Engineer: The target is an acyl carrier protein from Bacteroides, possibly one domain of it. Its site poses a mixed chemical problem: greasy side chains lie next to serines, exposed backbone and a few charged groups, so a binder has to bury oil without stranding polar atoms.

Target sequence: MKEEKLLKLFGEIFTEVPTNEIVLDAEFKEWEQYSSLTMMILIDKISTEFDVKLKILPLVKAETIGDILELIKG

The starting binder is a nanobody, numbered sequentially along the chain rather than by an antibody scheme.

Starting binder sequence: QVQLVESGGGLVQPGGSLRLSCVDSRSISSYLFMNWYRQAPGKERELVAALIYNGDTDYADSVKGRFTISRDNAKNTVYLQMRDLKPEDTAVYYCNLGKPNSPFGGPWGQGTQVTVSS

Folding the sequences together gives this model.
């Protein structure tokens, strides 16, 4: 449920990334669409949709969507 | 082309304080992440403090309560206030400012040396 919801959220924000590349192992910070704007949107939506406050240092260190999922699970 | 300039390092005794500065020629108000890293000899560079666009901050456990990251948008400067310094804080300190389209991947400056020794 959280995994599926998170992957859907990434697909809604990173609209130019093919759906089959939106997987937990994806290194989303290497994507062309990765930017200050898309990341601000992602942080805001994760906070509201999962009702969590992400810790910043782990967020800066995160490399994959799976790393973000682990921050959400706490 | 754009260069980050770190300054404010030096030699201090244990328990002392220093304030590091990171100056960018462009406005810092557009950066997503404003970070301080440090690298001790023979160790990997580690993230010690981060400040994000909305003002939230976070710190490595080893520096919590002793270091404070802040910014002054009018001076295009990010600060790292270090208090109660310990020999373990000895390192070259680097700032890294997130840019649009490259929030973590900007070029590194030369850094500023902090040495904590009695």
């Amino acid at each position: 449920m959280k995994e599926e919801k998170l992957l859907k959220l990434f697909g809604e924000i990173f609209t130019e990334v093919p759906t089959n590349e939106i997987v937990l192992d994806a290194e989303f910070k290497e994507w062309e669409q990765y930017s200050s704007l898309t990341m601000m949107i992602l942080i805001d939506k994760i906070s509201t949709e999962f009702d969590v406050k992400l810790k910043i240092l782990p967020l800066v260190k995160a490399e994959t969507i799976g790393d973000i999922l682990e921050l959400i699970k706490g | 082309q754009v260069q980050l300039v770190e300054s404010g390092g030096g030699l201090v005794q244990p328990g002392g304080s220093l304030r590091l500065s990171c100056v960018d020629s462009r406005s810092i108000s557009s950066y997503l992440f404003m970070n301080w890293y440090r690298q001790a000899p023979g160790k990997e560079r580690e993230l010690v403090a981060a400040l994000i666009y909305n003002g939230d901050t976070d710190y490595a456990d080893s520096v919590k309560g002793r270091f404070t990251i802040s910014r002054d948008n009018a001076k295009n400067t990010v600060y790292l206030q270090m208090r109660d310094l310990k020999p373990e804080d000895t390192a070259v300190y680097y700032c890294n400012l997130g840019k649009p389209n490259s929030p973590f991947g900007g070029p590194w400056g030369q850094g500023t040396q902090v040495t904590v020794s009695s």

How does it sit on the target?

Analyst: In the model, CDR1 covers one part of the greasy surface: binder L32 lies on target S36, M39 and M40, and binder F33 on target L59 and V60. CDR2 covers another, with binder I52 and D56 against target I56, Y53 against target M40, and D58 both touching target I56 and L57 and hydrogen-bonding to their backbone. Framework L47 adds contact with target L57, V60 and K61. Everything here, poses and rankings alike, is computed from predicted structures and their interfaces; nothing has been measured.

Engineer: Step 1 is F33->Y/N35->Q/T57->M, two edits in CDR1 and one in CDR2. If they went into the binder, would the complex be more or less stable?

Analyst: Less stable, by the prediction, so the start remains the best design so far. F33 was the main contact of the three, on target L59 and V60; N35 and T57 only grazed target V60 and I56. The new complex isn't predicted clearly enough to read its contacts. Tyrosine's added hydroxyl may suit that greasy spot poorly, but three edits moved together.

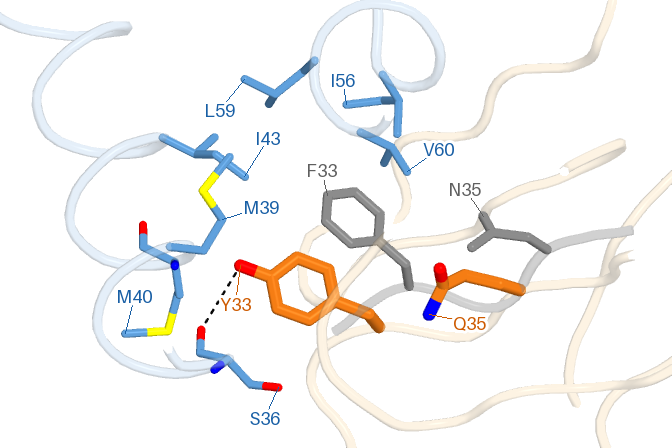
Binder edits F33->Y and N35->Q near target M39, I56, L59 and V60, with the old side chains in gray, the new ones in orange and the target's residues in blue. Each close-up shows one of several predicted models, with close polar atoms joined by dashes; a bond that most other predictions lack is treated as absent in the text.

Engineer: Step 2 is I52->T/P103->R, in CDR2 and CDR3. Is the predicted effect on affinity positive, negative or null?

Analyst: Null, as modelled, and the edits are not carried forward. I52 rested on target I56, while P103 had no lasting contact. The variant's pose is too uncertain to show what T52 or R103 does. Threonine offers less greasy surface than isoleucine, so a cost at 52 could be offset at 103, but the pair can't be separated.

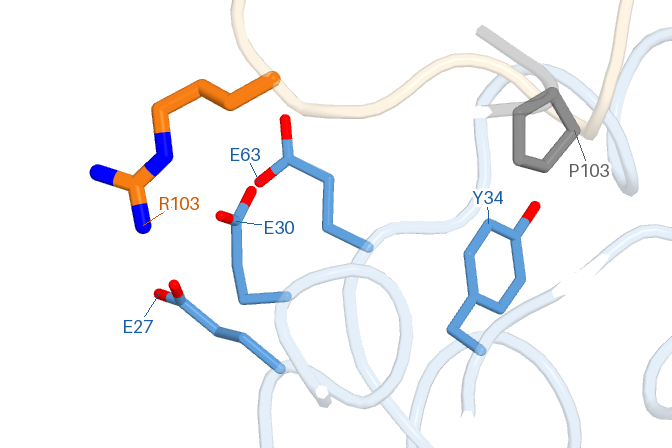
Binder edit P103->R, with the variant laid onto the earlier design's pose, near target E27, E30, Y34 and E63.

Engineer: Step 3 is I52->N/D58->N/F104->G, two edits in CDR2 and one in CDR3. How is this binder predicted to compare with the best design so far?

Analyst: It is expected to bind worse, and the start stays in place. I52 loses its greasy side chain, and D58 had been bonding to the backbone of target I56 and L57; F104 had no steady contact to lose. The new contacts can't be read with confidence. Asparagine is close to aspartate in size but uncharged, so the missing charge at 58 may matter, though the step doesn't isolate it.

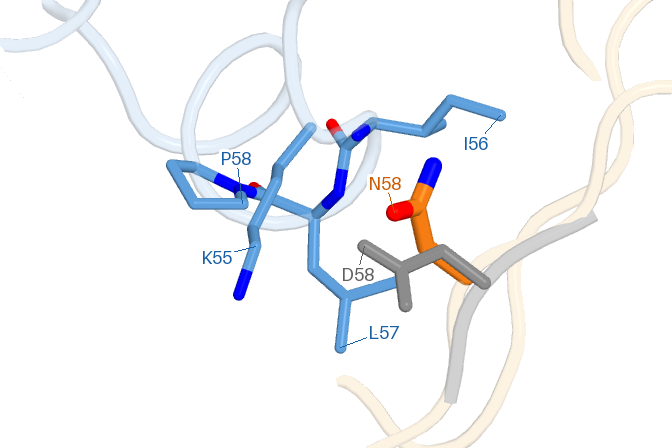
Binder edit D58->N, with the variant laid onto the earlier design's pose, near target K55, I56, L57 and P58.

Engineer: Step 4 is Y53->R/F104->W, in CDR2 and CDR3. Does it reduce the binder's predicted affinity?

Analyst: No, predicted affinity seems steady, and the start is kept. Y53 gives up its packing on target M40, and R53 hydrogen-bonds to target S36 instead. Residue 104 has no steady contact either way. A polar contact replacing a greasy one would fit the even result.

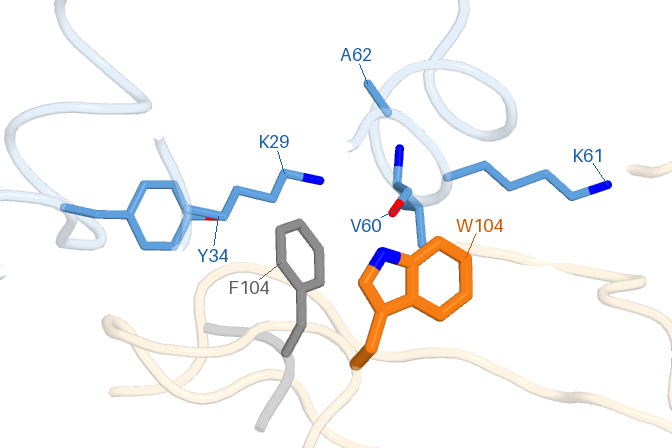
Binder edit F104->W near target K29, Y34, V60, K61 and A62.

Engineer: Step 5 is F33->L/D58->I, in CDR1 and CDR2. Would the complex be more or less stable?

Analyst: Less stable, according to the model, so neither edit is kept. F33 had covered target L59 and V60, and D58 had held the backbone of target I56 and L57. The variant's own contacts are unclear. Isoleucine can't make a side-chain hydrogen bond, which probably hurts at 58, while leucine at 33 keeps the grease but loses the aromatic ring.

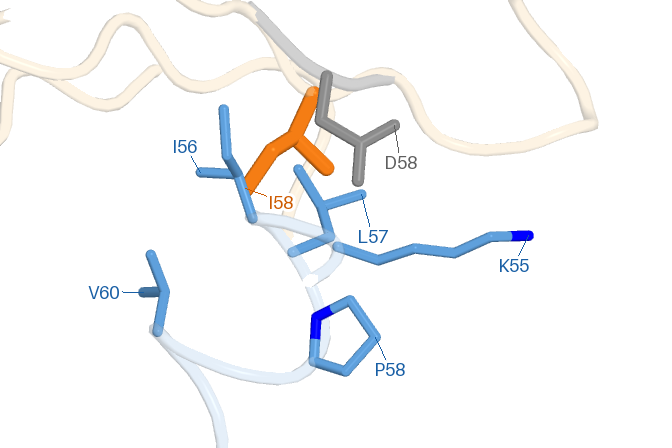
Binder edit D58->I, with the variant laid onto the earlier design's pose, near target K55, I56, L57, P58 and V60.

Engineer: Step 6 is L32->E/Y53->Q/F104->Y, one edit in each CDR. Is the predicted effect on affinity positive, negative or null?

Analyst: Negative, in the prediction; the start still leads. L32 had packed on target S36, M39 and M40, and Y53 on target M40, while F104 lacked a steady contact. No reliable pose emerges for the variant. A charged glutamate is a likely misfit beside two methionines, though the other edits may contribute.

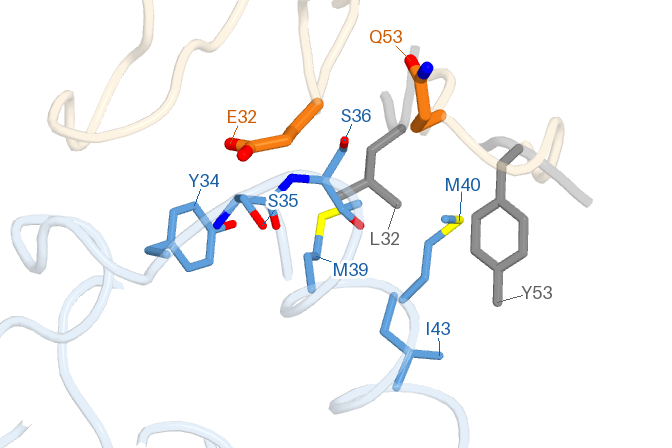
Binder edits L32->E and Y53->Q near target S35, S36, M39, M40 and I43.

Engineer: Step 7 is F33->Y/D56->E/D58->N, one edit in CDR1 and two in CDR2. How should this binder compare with the best design so far?

Analyst: Worse, by the computed ranking, and the edits are dropped. All three positions had contacts: F33 on target L59 and V60, D56 on target I56, and D58 on target I56 and L57, including their backbone. What replaces them is not predicted confidently. F33->Y and D58->N have each now appeared in two losing combinations, which makes them suspects, not proven causes.

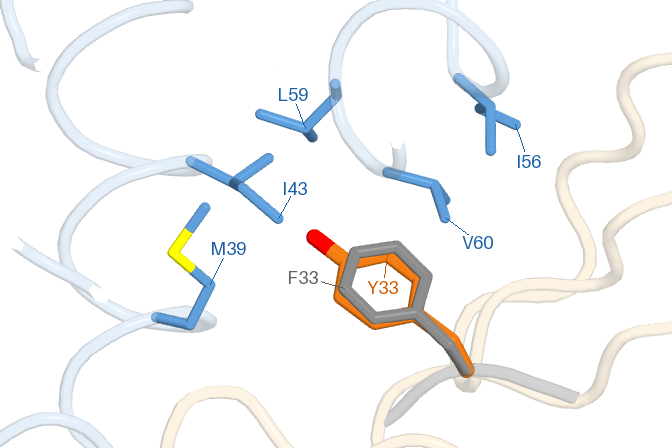
Binder edit F33->Y, with the variant laid onto the earlier design's pose, near target M39, I43, I56, L59 and V60.

Engineer: Step 8 is L32->V/P100->V, in CDR1 and CDR3. Does it reduce predicted affinity?

Analyst: No, predicted affinity seems to increase, and both edits carry forward into a new best design. V32 still packs on target S36 and M40 but gives up M39. At 100, proline only grazed target S36, whereas valine packs on target S35. That firmer CDR3 contact may explain the gain.

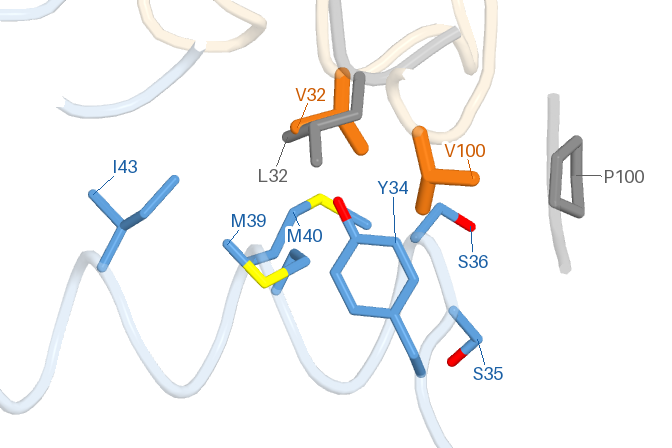
Binder edits L32->V and P100->V near target S35, S36, M39 and M40.

Engineer: Step 9 is A50->S/I52->T, both in CDR2. With V32 and V100 in place, would the complex be more or less stable?

Analyst: Less stable, as predicted, so the step 8 design stands. A50 lightly touched target I56, L57 and V60, and I52 packed on target I56. The new arrangement is uncertain. Both edits add a hydroxyl where the target is greasy, a plausible cost, although I52->T ranked even when paired with P103->R.

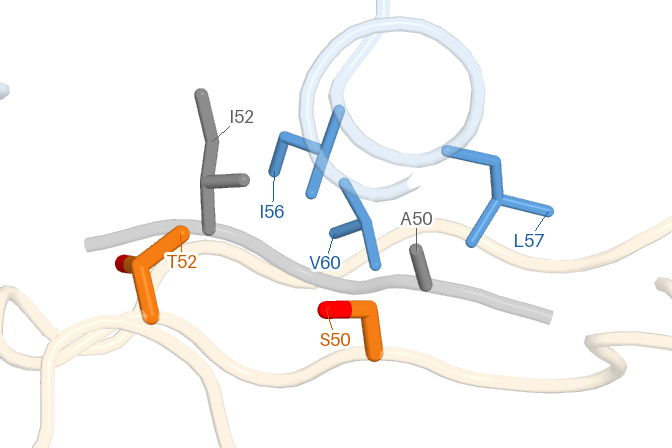
Binder edits A50->S and I52->T near target I56, L57 and V60.

Engineer: Step 10 is Y53->K/D58->Q, again in CDR2. Is the predicted effect positive, negative or null?

Analyst: Negative, and strongly so in the model; neither edit is kept. Y53 had packed on target M40, and D58 had bonded to the backbone of target I56 and L57. The variant gives no trustworthy contacts. Glutamine is longer than aspartate and uncharged, so it may not replace D58 well, but the lysine at 53 could share the blame.

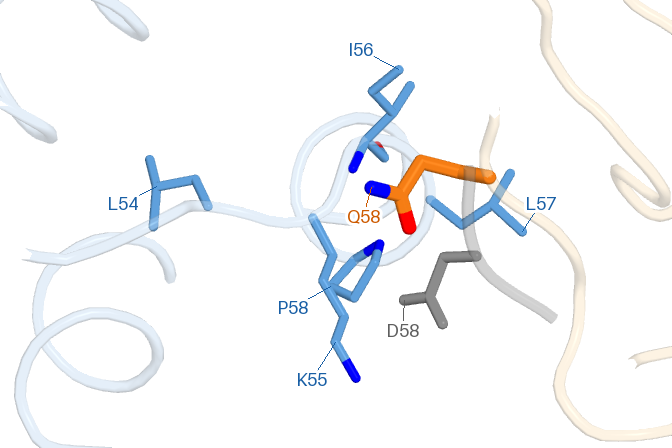
Binder edit D58->Q near target L54, K55, I56, L57 and P58.

Engineer: Step 11 is V32->L/P103->R, in CDR1 and CDR3. How is this binder predicted to compare with the best design so far?

Analyst: It is predicted to bind better and becomes the new best, with L32 restored and R103 added. L32 packs on the same target residues as V32 did, S36 and M40. R103 hydrogen-bonds to the backbone of target E32, where proline had no steady contact. Nearby, F33 gives up target V60 for S36 and I43, and Y53 also reaches I43. The new arginine bond is a reasonable explanation, not an isolated one.

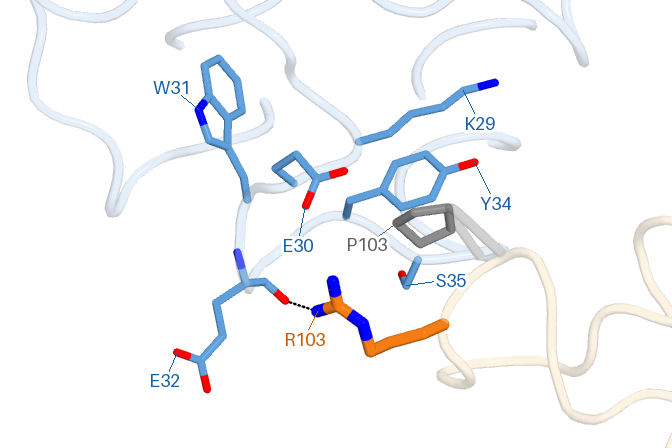
Binder edit P103->R, with the old binder laid onto the new pose, near target K29, W31, E32, Y34 and S35.

Engineer: Step 12 is G98->L/K99->R/S102->D, all in CDR3. Does it reduce predicted affinity?

Analyst: No, predicted affinity appears to rise, and all three edits carry forward. L98 still only brushes target S36, and R99 keeps the backbone bond to S36 that K99 made. D102 keeps its backbone pairing with target S36 and gains another backbone bond to that residue. V100 now pairs with the backbone of target S36 and L37, and R103 packs on target Y34, while L47 leaves target K61. The fuller backbone pairing fits the gain, but no single edit can claim it.

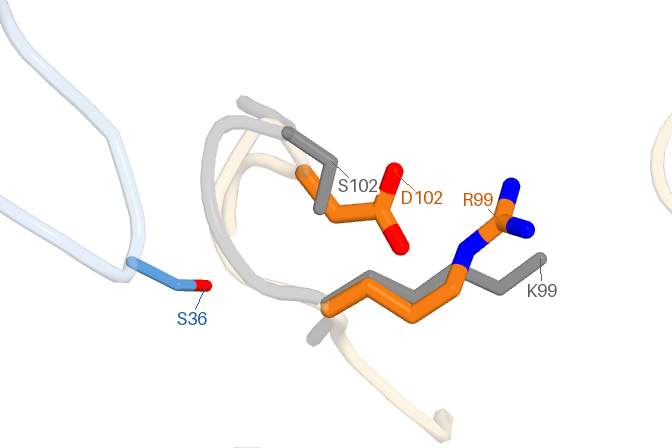
Binder edits S102->D and K99->R near target S36.

Engineer: Step 13 is R99->Y/D102->T, at two of those CDR3 positions. Would the complex be more or less stable?

Analyst: Less stable, in the prediction, so R99 and D102 stay. Y99 and T102 both keep their predecessors' backbone bonds to target S36, and N101 adds one. The losses are next door: V100 drops its backbone pairing with target S36 and L37, and R103 no longer packs on target Y34. Those losses fit the result, though which edit causes them is unclear.

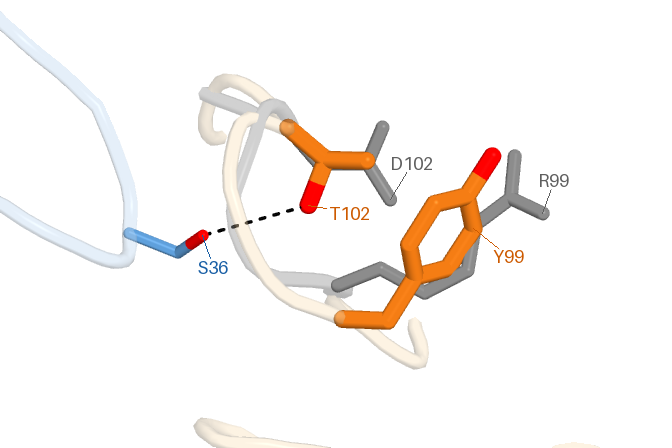
Binder edits D102->T and R99->Y near target S36.

Engineer: Step 14 is R103->P/F104->W, also in CDR3. Is the predicted effect on affinity positive, negative or null?

Analyst: Negative, by the model's ranking, and the best design is unchanged. In that design, R103 hydrogen-bonds to the backbone of target K29 and packs on target Y34; P103 has no steady contact. W104 keeps F104's contacts with target Y34, M39 and V60 and adds S35 and S36, yet the binder still drops. V100 also loses its backbone bond to target S36. Losing arginine's polar contact is the likelier cause.

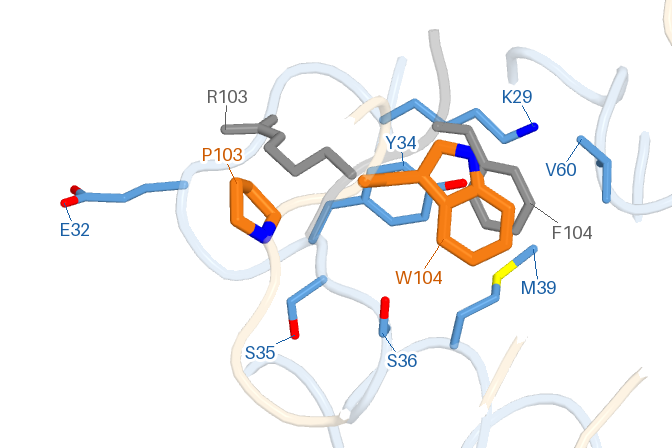
Binder edits F104->W and R103->P near target K29, Y34, S35, S36, M39 and V60.

Engineer: Step 15 is I52->F/D58->E, in CDR2. How should this binder compare with the best design so far?

Analyst: Much worse, as computed, and both edits are left out. I52 had packed on target I56, and D58 had held the backbone of target I56 and L57. The replacement contacts can't be resolved. Glutamate keeps the negative charge but is longer, so charge alone may not be enough at 58; the bulkier F52 may also be at fault.

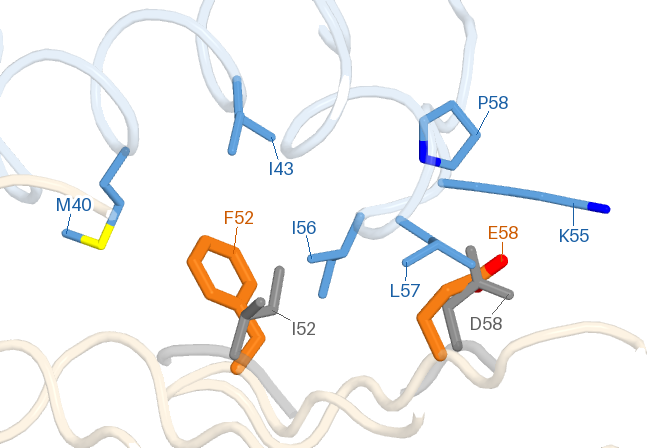
Binder edits D58->E and I52->F near target M40, I43, K55, I56 and L57.

Engineer: Step 16 is A50->V/F104->L, in CDR2 and CDR3. Does it reduce predicted affinity?

Analyst: Yes, predicted affinity seems to decrease, so A50 and F104 remain. Yet V50 packs on target I56 and L57, which A50 only grazed, and L104 keeps contact with target Y34, M39 and V60 while adding S36. The visible loss is V100's backbone bond to target S36. Leucine also lacks an aromatic ring, but the contacts don't settle the cause.

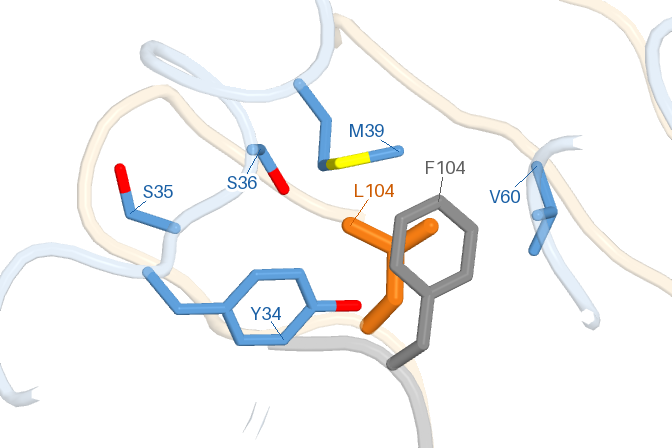
Binder edit F104->L near target Y34, S35, S36, M39 and V60.

Engineer: Step 17 is D58->S/N101->S, in CDR2 and CDR3. Would the complex be more or less stable?

Analyst: Far less stable, by the prediction, and neither serine is kept. D58 had both packed on target I56 and L57 and bonded to their backbone, while N101 merely grazed target S35. The variant's contacts are not dependable. Serine is shorter than aspartate and uncharged, so the loss at 58 is the more likely culprit.

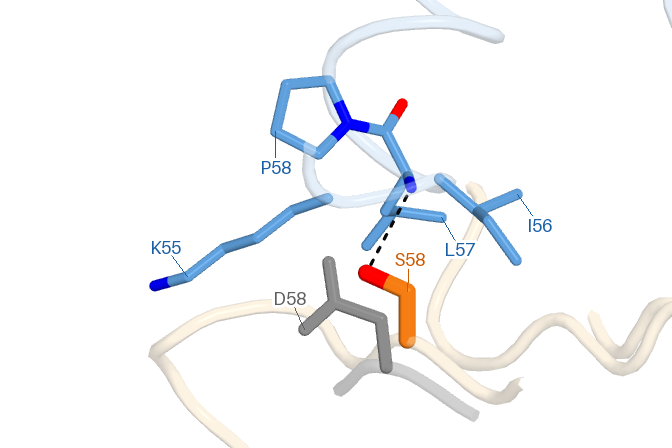
Binder edit D58->S near target K55, I56, L57 and P58.

Engineer: Step 18 is Y31->A/N101->D, in CDR1 and CDR3. Is the predicted effect positive, negative or null?

Analyst: Positive, in the model, and both edits join the best design. The direct contacts hardly explain it: residue 31 has no steady contact before or after, and D101 grazes target S35 just as N101 did. Elsewhere, F104 gains a backbone bond to target Y34 while R99 loses its own to target S36. The reason remains open.

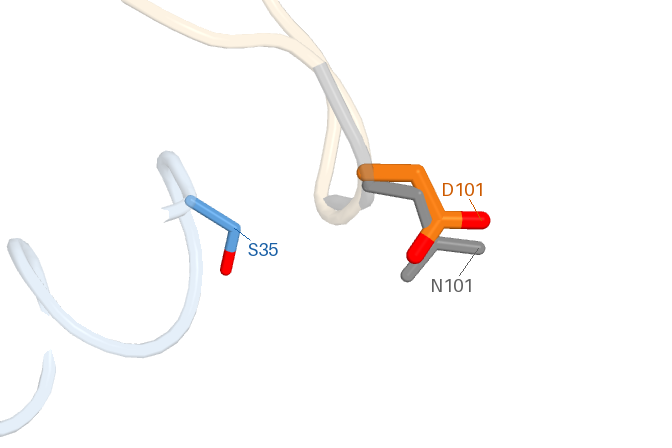
Binder edit N101->D near target S35.

Engineer: Step 19 is Y53->N/D102->F, in CDR2 and CDR3. How is this binder predicted to compare with the best design so far?

Analyst: Much worse, by the computed ranking, so Y53 and D102 stay. Y53 now does more than at the start: it hydrogen-bonds to the backbone of target M40 and to target D44, and packs on M40, I43 and D44. D102 makes backbone bonds to target S36. The variant's pose is unclear, but asparagine lacks the aromatic ring that covers this greasy patch, a plausible part of the loss.

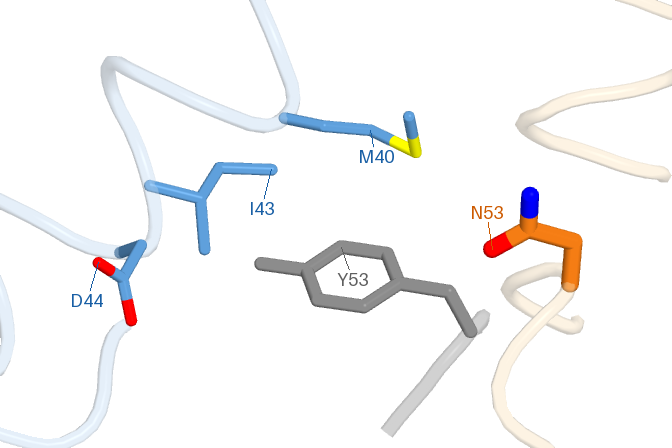
Binder edit Y53->N near target M40, I43 and D44.

Engineer: Which design leads, then?

Analyst: The step 18 design, predicted to be far better than the start. It carries Y31->A, G98->L, K99->R, P100->V, N101->D, S102->D and P103->R, with L32 back to its original identity.

Final binder sequence: QVQLVESGGGLVQPGGSLRLSCVDSRSISSALFMNWYRQAPGKERELVAALIYNGDTDYADSVKGRFTISRDNAKNTVYLQMRDLKPEDTAVYYCNLLRVDDRFGGPWGQGTQVTVSS

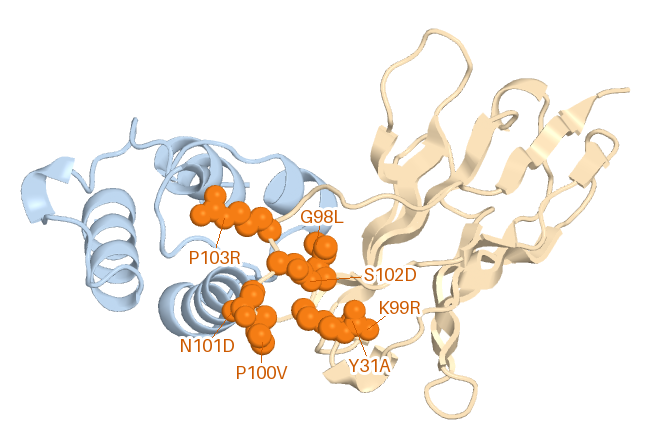
The whole final complex, with the target in pale blue, the binder in pale orange and the side chains that differ from the start as orange spheres.

Engineer: What does this target want from a binder?

Analyst: The predictions favor grease in CDR1. Leucine or valine works at 32, against target S36 and M40, while glutamate appeared only in a losing combination. Phenylalanine is favored at 33; tyrosine and leucine both came with losses, always alongside other edits.

In CDR2, D58 is the clearest position to protect. Asparagine, isoleucine, glutamine, glutamate and serine all ranked worse there, each with partners, which suggests that both the charge and the short length matter for reaching the backbone of target I56 and L57. Isoleucine at 52 is the safe choice against target I56, although threonine once ranked even. Tyrosine suits 53, where it combines grease with hydrogen bonding near target M40, I43 and D44. Arginine was tolerated there early on, before tyrosine had its fuller set of contacts. D56, in the final model, forms a salt bridge with target K53.

In CDR3, the predictions favor valine at 100 and aspartate at 102, in a loop that pairs with the backbone of target S35, S36 and L37. They also favor arginine at 103, which packs on target Y34 and bonds to nearby backbone, and an aromatic side chain at 104, with phenylalanine still unbeaten.

What to avoid is charge facing the methionines, any swap of D58, and edits that disturb the CDR3 backbone pairing. More contact is not enough by itself: steps 14 and 16 both added packing and still ranked worse. Since every step combined edits, these are leanings to test one change at a time, and real binding remains unknown.